The target is a ribbon-helix-helix domain-containing protein from Afipia.

Target sequence: MVSSTKSLIIQRSIAVAGRKTSVSMEQPFWDALKEIAHAHNQSLARIVTRIKEDREDSNLSSEVRLFVFDYFFHKKHAREDNRIQKILLAT

Starting binder sequence: SEEERALQELYALVEELKRMVHDESPPQETAAVFAELKEARKEFEAMGPSPEGQEHLAVIDRFIKLMRSYIPAQLELERERSGEGREARQ

Predicted complex (target, then binder):
């Protein structure tokens, strides 16, 4: 079972609250997250840190994927919009 | 309207898929719902939607692109874990 899966999923180490934390996502999710970071003049590490702070002890990769989805795919729930703003505007 | 109802159905499928990805549902189950989304998108496009509807199609297509990368990757990961005896991810 040779590892085509590893080429489809990209693992990055991100400094989150002073500790290196692994995040594994498909390249289009990384590209989308980079787009968000650029649009808001923030680093990937800062955004991922805020996401982890918002949902402690959750699976971080899953939370980052959800954040990408919520950012780009207009949700009708105001509560999710507030979370996006909290994460991006917490500077 | 008929277009508005079709959009509601599309976004309902998108929301279900987002939940399944977040919950790490079995990728075979996720793939089945994704097939429903692709069919609904095809039907919506065939309706000849308004300019507003076309903007929503662009959003849906971007979501589909993410799902097209996610589902095969998760299927291969599941196959690898089953063959190697590794524990499932949370």
């Amino acid at each position: 079972m040779v590892s085509s899966t590893k080429s489809l999923i990209i693992q990055r180490s991100i400094a989150v609250a002073g500790r290196k934390t692994s995040v594994s996502m498909e390249q289009p999710f990384w590209d989308a997250l980079k787009e968000i970071a650029h649009a808001h003049n923030q680093s990937l590490a800062r955004i991922v840190t805020r996401i982890k702070e918002d949902r402690e002890d959750s699976n971080l990769s899953s939370e980052v994927r959800l954040f990408v989805f919520d950012y780009f795919f207009h949700k009708k729930h105001a509560r999710e919009d507030n979370r996006i703003q909290k994460i991006l505007l917490a500077t | 309207s008929e277009e508005e109802r079709a959009l509601q159905e599309l976004y309902a499928l998108v929301e279900e898929l987002k939940r399944m990805v977040h919950d790490e549902s079995p990728p075979q189950e996720t793939a089945a719902v994704f097939a429903e989304l692709k069919e609904a998108r095809k039907e919506f496009e065939a309706m000849g939607p308004s300019p507003e509807g076309q903007e929503h199609l662009a959003v849906i297509d971007r979501f589909i692109k993410l799902m097209r990368s996610y589902i095969p990757a998760q299927l291969e990961l599941e196959r690898e874990r089953s063959g190697e005896g590794r524990e499932a991810r949370q």

All structures here are modelled, and the effects on binding are estimates that have not been tested by experiment.

What happens when the starting binder takes S69E and E80D, both in its third helix?

Prediction: The pair is predicted to be tolerated, with no real change, and the starting design remains the running best. Binder E69 rests against target P28 just as serine did, while position 80 only grazes target T5 with either side chain. Neither new carboxylate finds a charged partner.

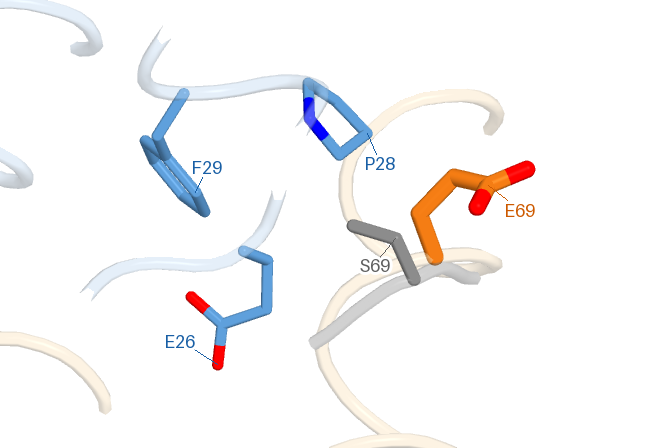
The S69E site with target E26, P28 and F29, showing the old side chain in gray, the new one in orange and target residues in blue. In every panel, a dashed line is a polar contact in that particular model; some don't hold up in repeat predictions, and the text doesn't count them.

How does the binder fare with V14I in its first helix and K65Y in its third?

Prediction: The modelled interaction gets stronger, and this mutant becomes the running best, passing on both replacements. Neither original residue keeps a consistent hold on the target. Now binder I14 just reaches target F73, and Y65 lies against target P28. Aromatic rings stack well on proline, which may explain the gain, though the isoleucine could also contribute.

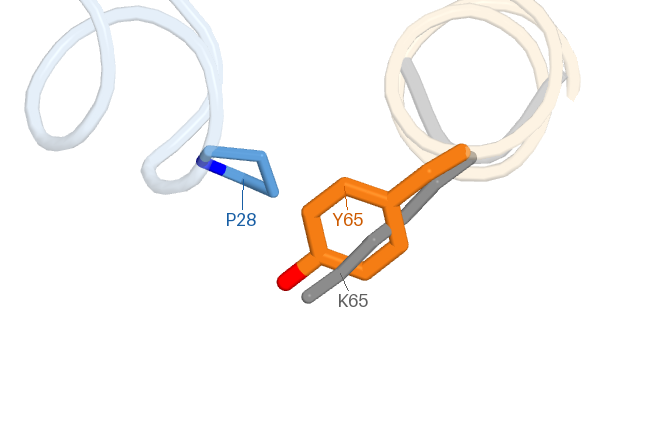
K65Y beside target P28.

What do F63V and Q74K, both in the third helix, do to the running best?

Prediction: They are predicted to weaken binding greatly. Binder F63 touches target F69 and F73, whereas the smaller valine reaches only F69. Binder Q74 gives up its hydrogen bond to target E26, and the lysine brings a positive charge close to target R65. Poorer aromatic packing and charge repulsion could both matter, and a new salt bridge from binder E55 to target K76 does not compensate.

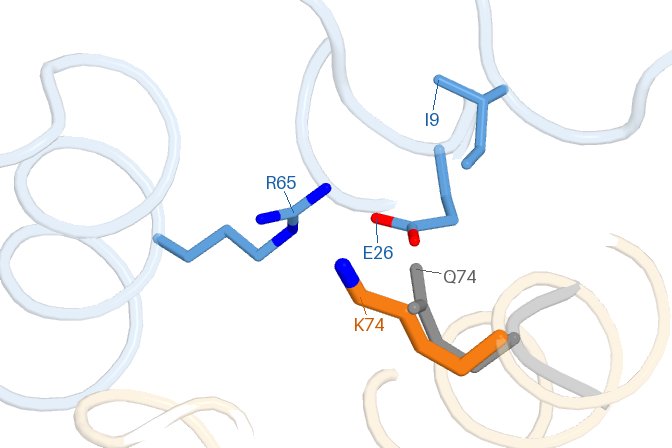
Q74K with target I9, E26 and R65.

What about V21F in the first helix together with F63I?

Prediction: The calculation disfavors this mutant. Binder V21 sits against target R65 and F69, and phenylalanine extends that reach to target F29 and L66. Binder I63 still meets target F69 and F73. Nearby, however, binder H22 loses its hydrogen bonds to target S62 and E63. The larger ring may be nudging its neighbor out of place, although the isoleucine cannot be ruled out as the cause.

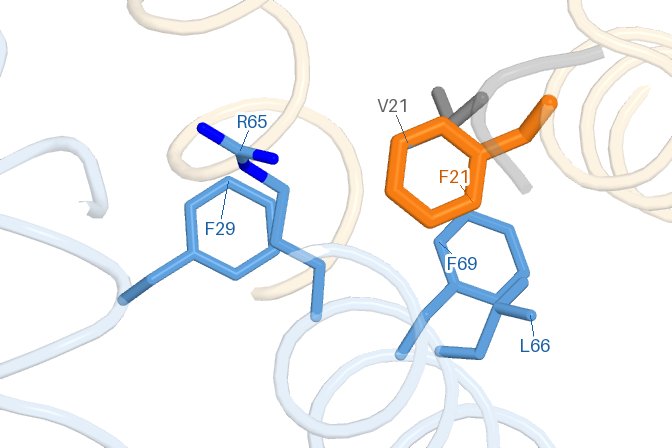
V21F among target F29, R65, L66 and F69.

And if the same positions take V21A and F63N?

Prediction: Binding is predicted to diminish sharply. Binder A21 lets go of target R65 and only brushes F69, while the polar N63 makes no lasting contact. Binder V59 also comes away from target F73. The likely problem is that the target's two phenylalanines lose much of their nonpolar cover.

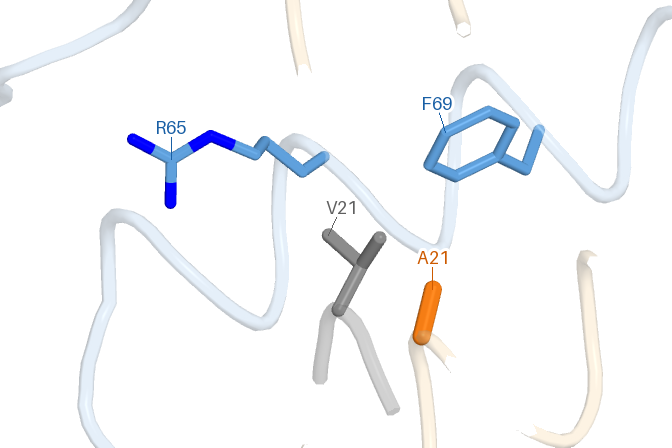
V21A next to target R65 and F69.

What follows from pairing F63V with L66A, a turn further along the third helix?

Prediction: The combination is predicted to be very damaging. Binder L66 nestles among target P28, F29, F69 and F73, and alanine retains only F29. Binder V63 again falls short of target F73. Shrinking both side chains probably leaves a gap in the hydrophobic center of the interface.

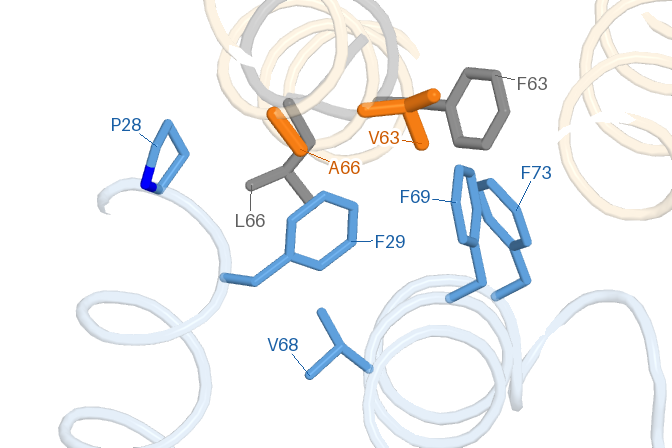
L66A and F63V with target P28, F29, V68, F69 and F73.

What is the effect of Y70R alone, in the binder's third helix?

Prediction: The modelled interaction gets much weaker. The tyrosine lies against target E26 and R65. Arginine forms a salt bridge with E26 and touches target F29, but it also puts its charge beside that of R65. The binder shifts, parting its H22 from target S62 and its A73 from target I9. A neutral ring seems to suit this spot between opposite charges better than a cation does.

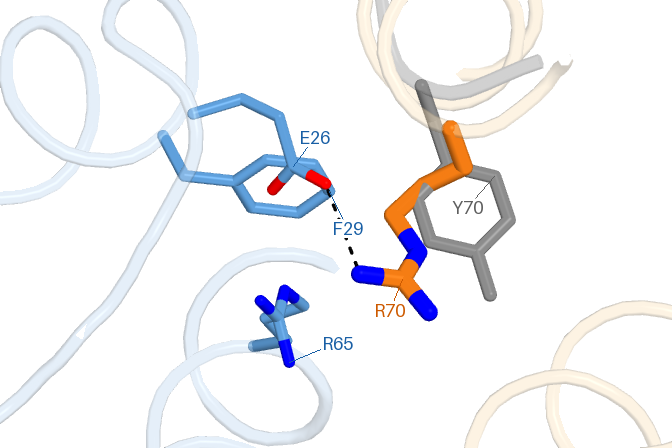
Y70R with target E26, F29 and R65.

How do K18N in the first helix and V59L in the third work out?

Prediction: This mutant is strongly disfavored by the calculation. Binder K18 forms a salt bridge with target D70 and runs alongside target L66 and F69. The shorter, neutral asparagine hydrogen-bonds to D70 and touches target F73 instead. Binder L59 fails to keep valine's contact with F73, and binder H22 loses its hydrogen bonds. Either replacement could account for the decline.

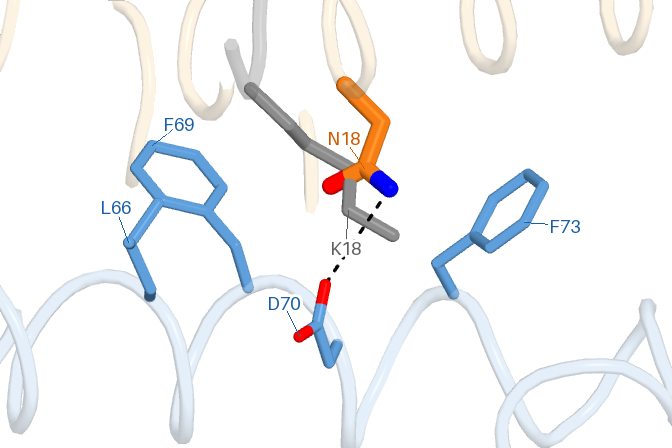
K18N with target L66, F69, D70 and F73.

What comes of exchanging charges in the third helix with Y70E and E80K?

Prediction: A large loss of binding is predicted. The complex cannot be modelled reliably, so the new contacts are unknown. In the running best, binder E80 merely skims target T5, while Y70 sits within the interface against target E26 and R65. Losing the ring and placing a negative charge near E26 is a plausible cause, but remains an inference.

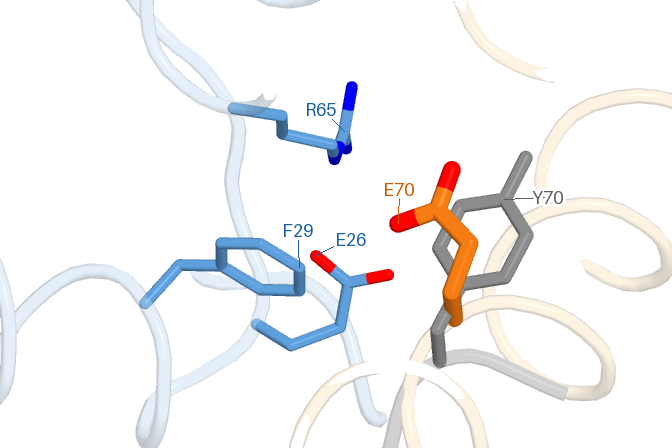
The Y70E site with target E26, F29 and R65.

How does the binder respond to Y65W?

Prediction: The replacement is predicted to weaken binding. Binder W65 meets target P28, as the tyrosine does, and its larger ring system picks up no other partner. The contacts do not explain the decline.

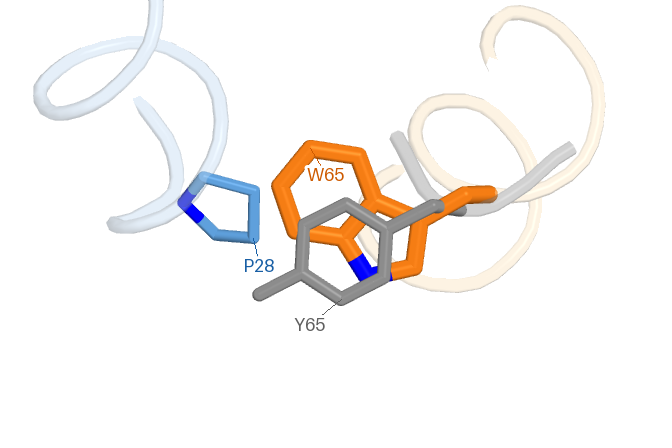
Y65W beside target P28.

What if the binder takes K18H and Y70F together?

Prediction: The modelled interaction gets weaker. Binder H18 hydrogen-bonds to target D70, but lacks lysine's salt bridge and its contacts with target L66 and F69. Binder F70, without the hydroxyl, keeps target R65 and trades E26 for F29. Binder H22 also loses its hydrogen bonds to target S62 and E63. These polar losses may be responsible, though the two replacements cannot be separated.

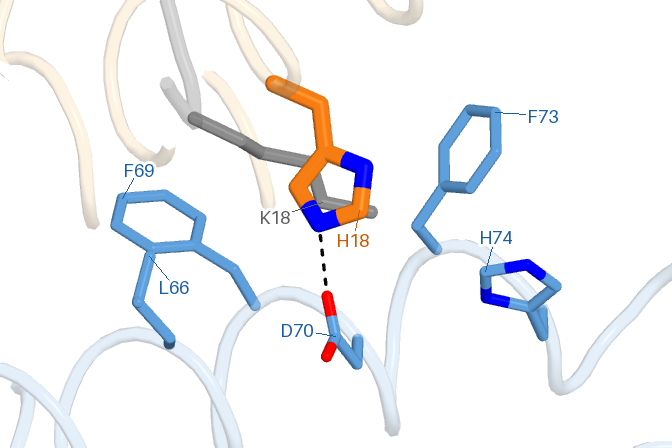
K18H with target L66, F69, D70, F73 and H74.

What does L66W do in the binder's third helix?

Prediction: It is predicted to be highly damaging. Tryptophan keeps leucine's contacts with target P28, F29 and F69, loses F73, and adds A32, V68 and F72. Touching more of the target is no guarantee of a better fit: the rigid indole may be too bulky for a hollow that leucine fills comfortably.

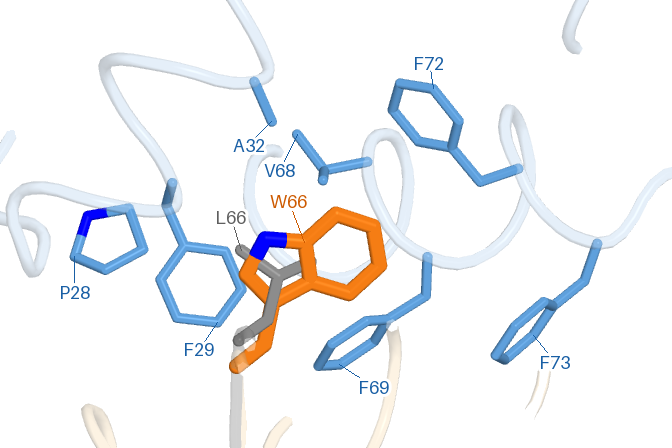
L66W among target P28, F29, A32, V68, F69, F72 and F73.

How does K18R fare alongside E24I, in the loop after the first helix?

Prediction: The pair is disfavored by the calculation. Binder R18 keeps the salt bridge to target D70 and the contact with target L66, but leaves F69. Binder E24 lightly touches target S62, whereas isoleucine finds no regular partner. Further off, binder Y70 and Q74 both disengage from target E26, so the cost may be spread across the interface.

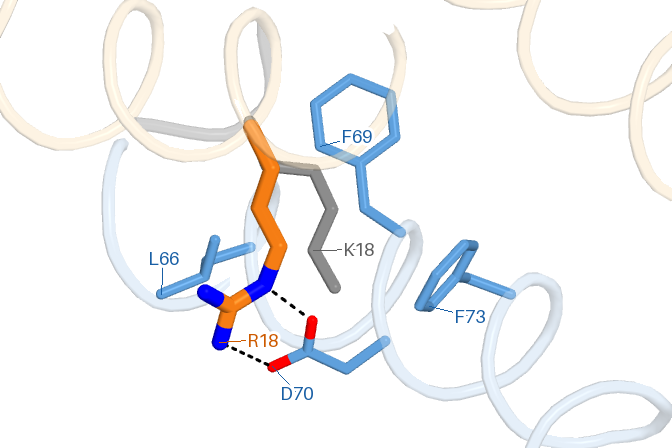
K18R with target L66, F69, D70 and F73.

What happens with F63Y and A73M, both in the third helix?

Prediction: Binding is predicted to weaken severely, and no dependable bound arrangement emerges. In the running best, binder F63 lies against target F69 and F73, and binder A73 fits close to target L8, I9 and E26. A hydroxyl in the nonpolar patch or a long methionine in alanine's place could be disruptive, but neither explanation can be checked here.

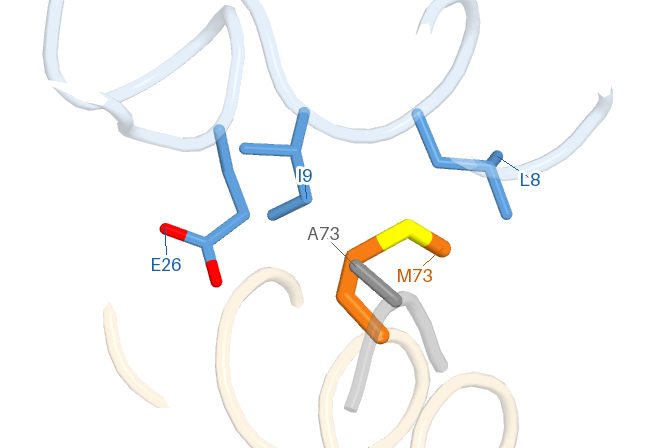
The A73M site with target L8, I9 and E26.

What does K18R do by itself?

Prediction: On its own, it is predicted to diminish binding. Binder R18 makes salt bridges with target D70 and E80, yet loses lysine's contact with target F69, and binder H22 sits less closely against target S62. Positive charge alone is evidently not enough, and lysine's slender chain may fit this surface better. This replacement could therefore explain the decline seen with E24I present.

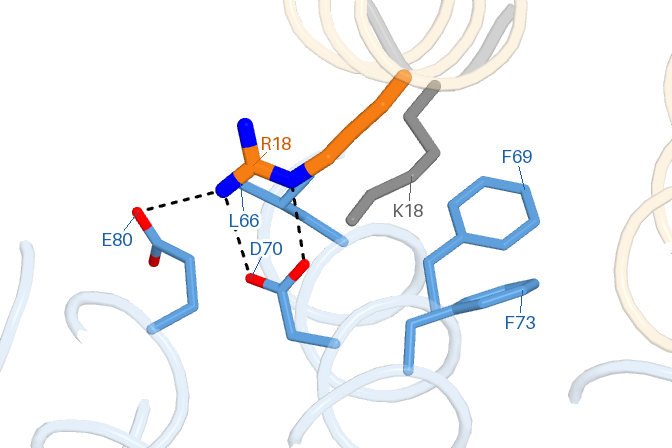
K18R with target L66, F69, D70, F73 and E80.

How about R62N, in the binder's third helix?

Prediction: The calculation disfavors it. Binder R62 forms a salt bridge with target E35 while lying along target F72 and F73. Asparagine, short and uncharged, keeps none of this, and binder K18 and H22 loosen their contacts too. Arginine appears to suit the site by serving both an acid and the aromatic rings.

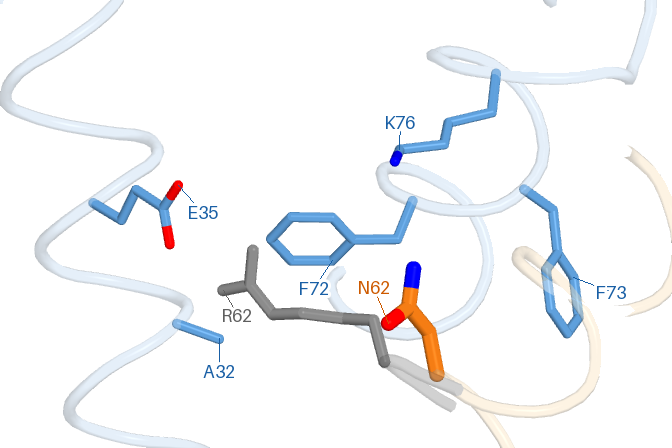
R62N with target A32, E35, F72, F73 and K76.

What is the result of V59P, in the binder's third helix?

Prediction: This replacement is predicted to boost binding, and the mutant becomes the running best. Proline touches target F73, as valine does, while binder H22 loses its hold on target S62 and binder Q74 its hydrogen bond to target E26. The contacts do not account for the gain. Proline's compact ring may sit well against phenylalanine, or its rigidity may position the helix favorably.

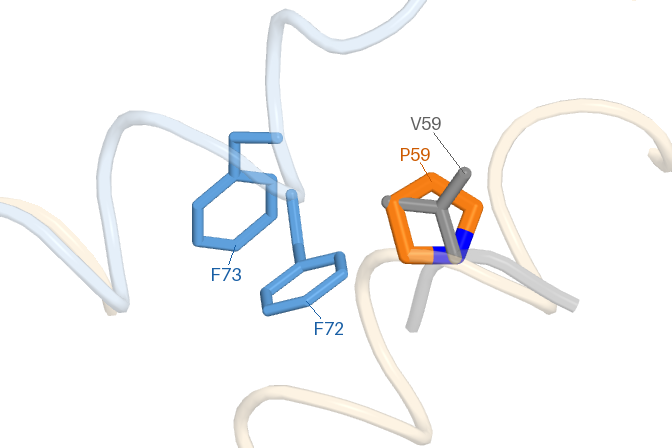
V59P near target F72 and F73.

Which design comes out best overall?

Prediction: The binder carrying V14I, K65Y and V59P is predicted to bind far more strongly than the starting design, and its interface is modelled with confidence.

Final sequence: SEEERALQELYALIEELKRMVHDESPPQETAAVFAELKEARKEFEAMGPSPEGQEHLAPIDRFIYLMRSYIPAQLELERERSGEGREARQ

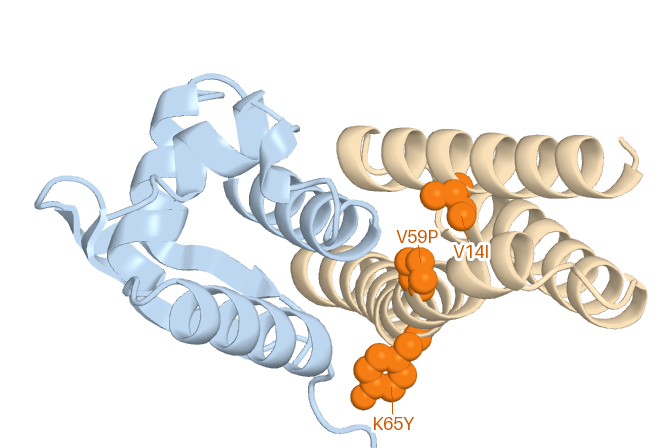
The final complex, with the target in pale blue, the binder in pale orange and the side chains that differ from the start as orange spheres.

What does this target want from a binder?

Prediction: The calculations favor closely fitted nonpolar cover for target P28, F29, F69 and F73. At its center are binder F63 and L66, supported by V21 and M67. Leucine is preferred to tryptophan at 66, and every mutant that replaces F63 does worse, although each also carries another replacement. Around this center, the predictions favor proline at binder position 59 against target F73, and tyrosine at 65 against target P28, the latter introduced together with I14.

At the rim, they favor binder K18 paired with target D70, binder R62 spanning target E35 and F72, and the neutral ring of binder Y70 beside target E26 and R65. The best design also keeps a hydrogen bond from binder H22 to target E63 and a small A73 against target L8 and I9.

The predictions argue against shrinking the central hydrophobic residues, putting tryptophan at binder position 65 or 66, or bringing positive charge near target R65. Extra contacts and salt bridges are no sure gain when the side chain that makes them fits less well.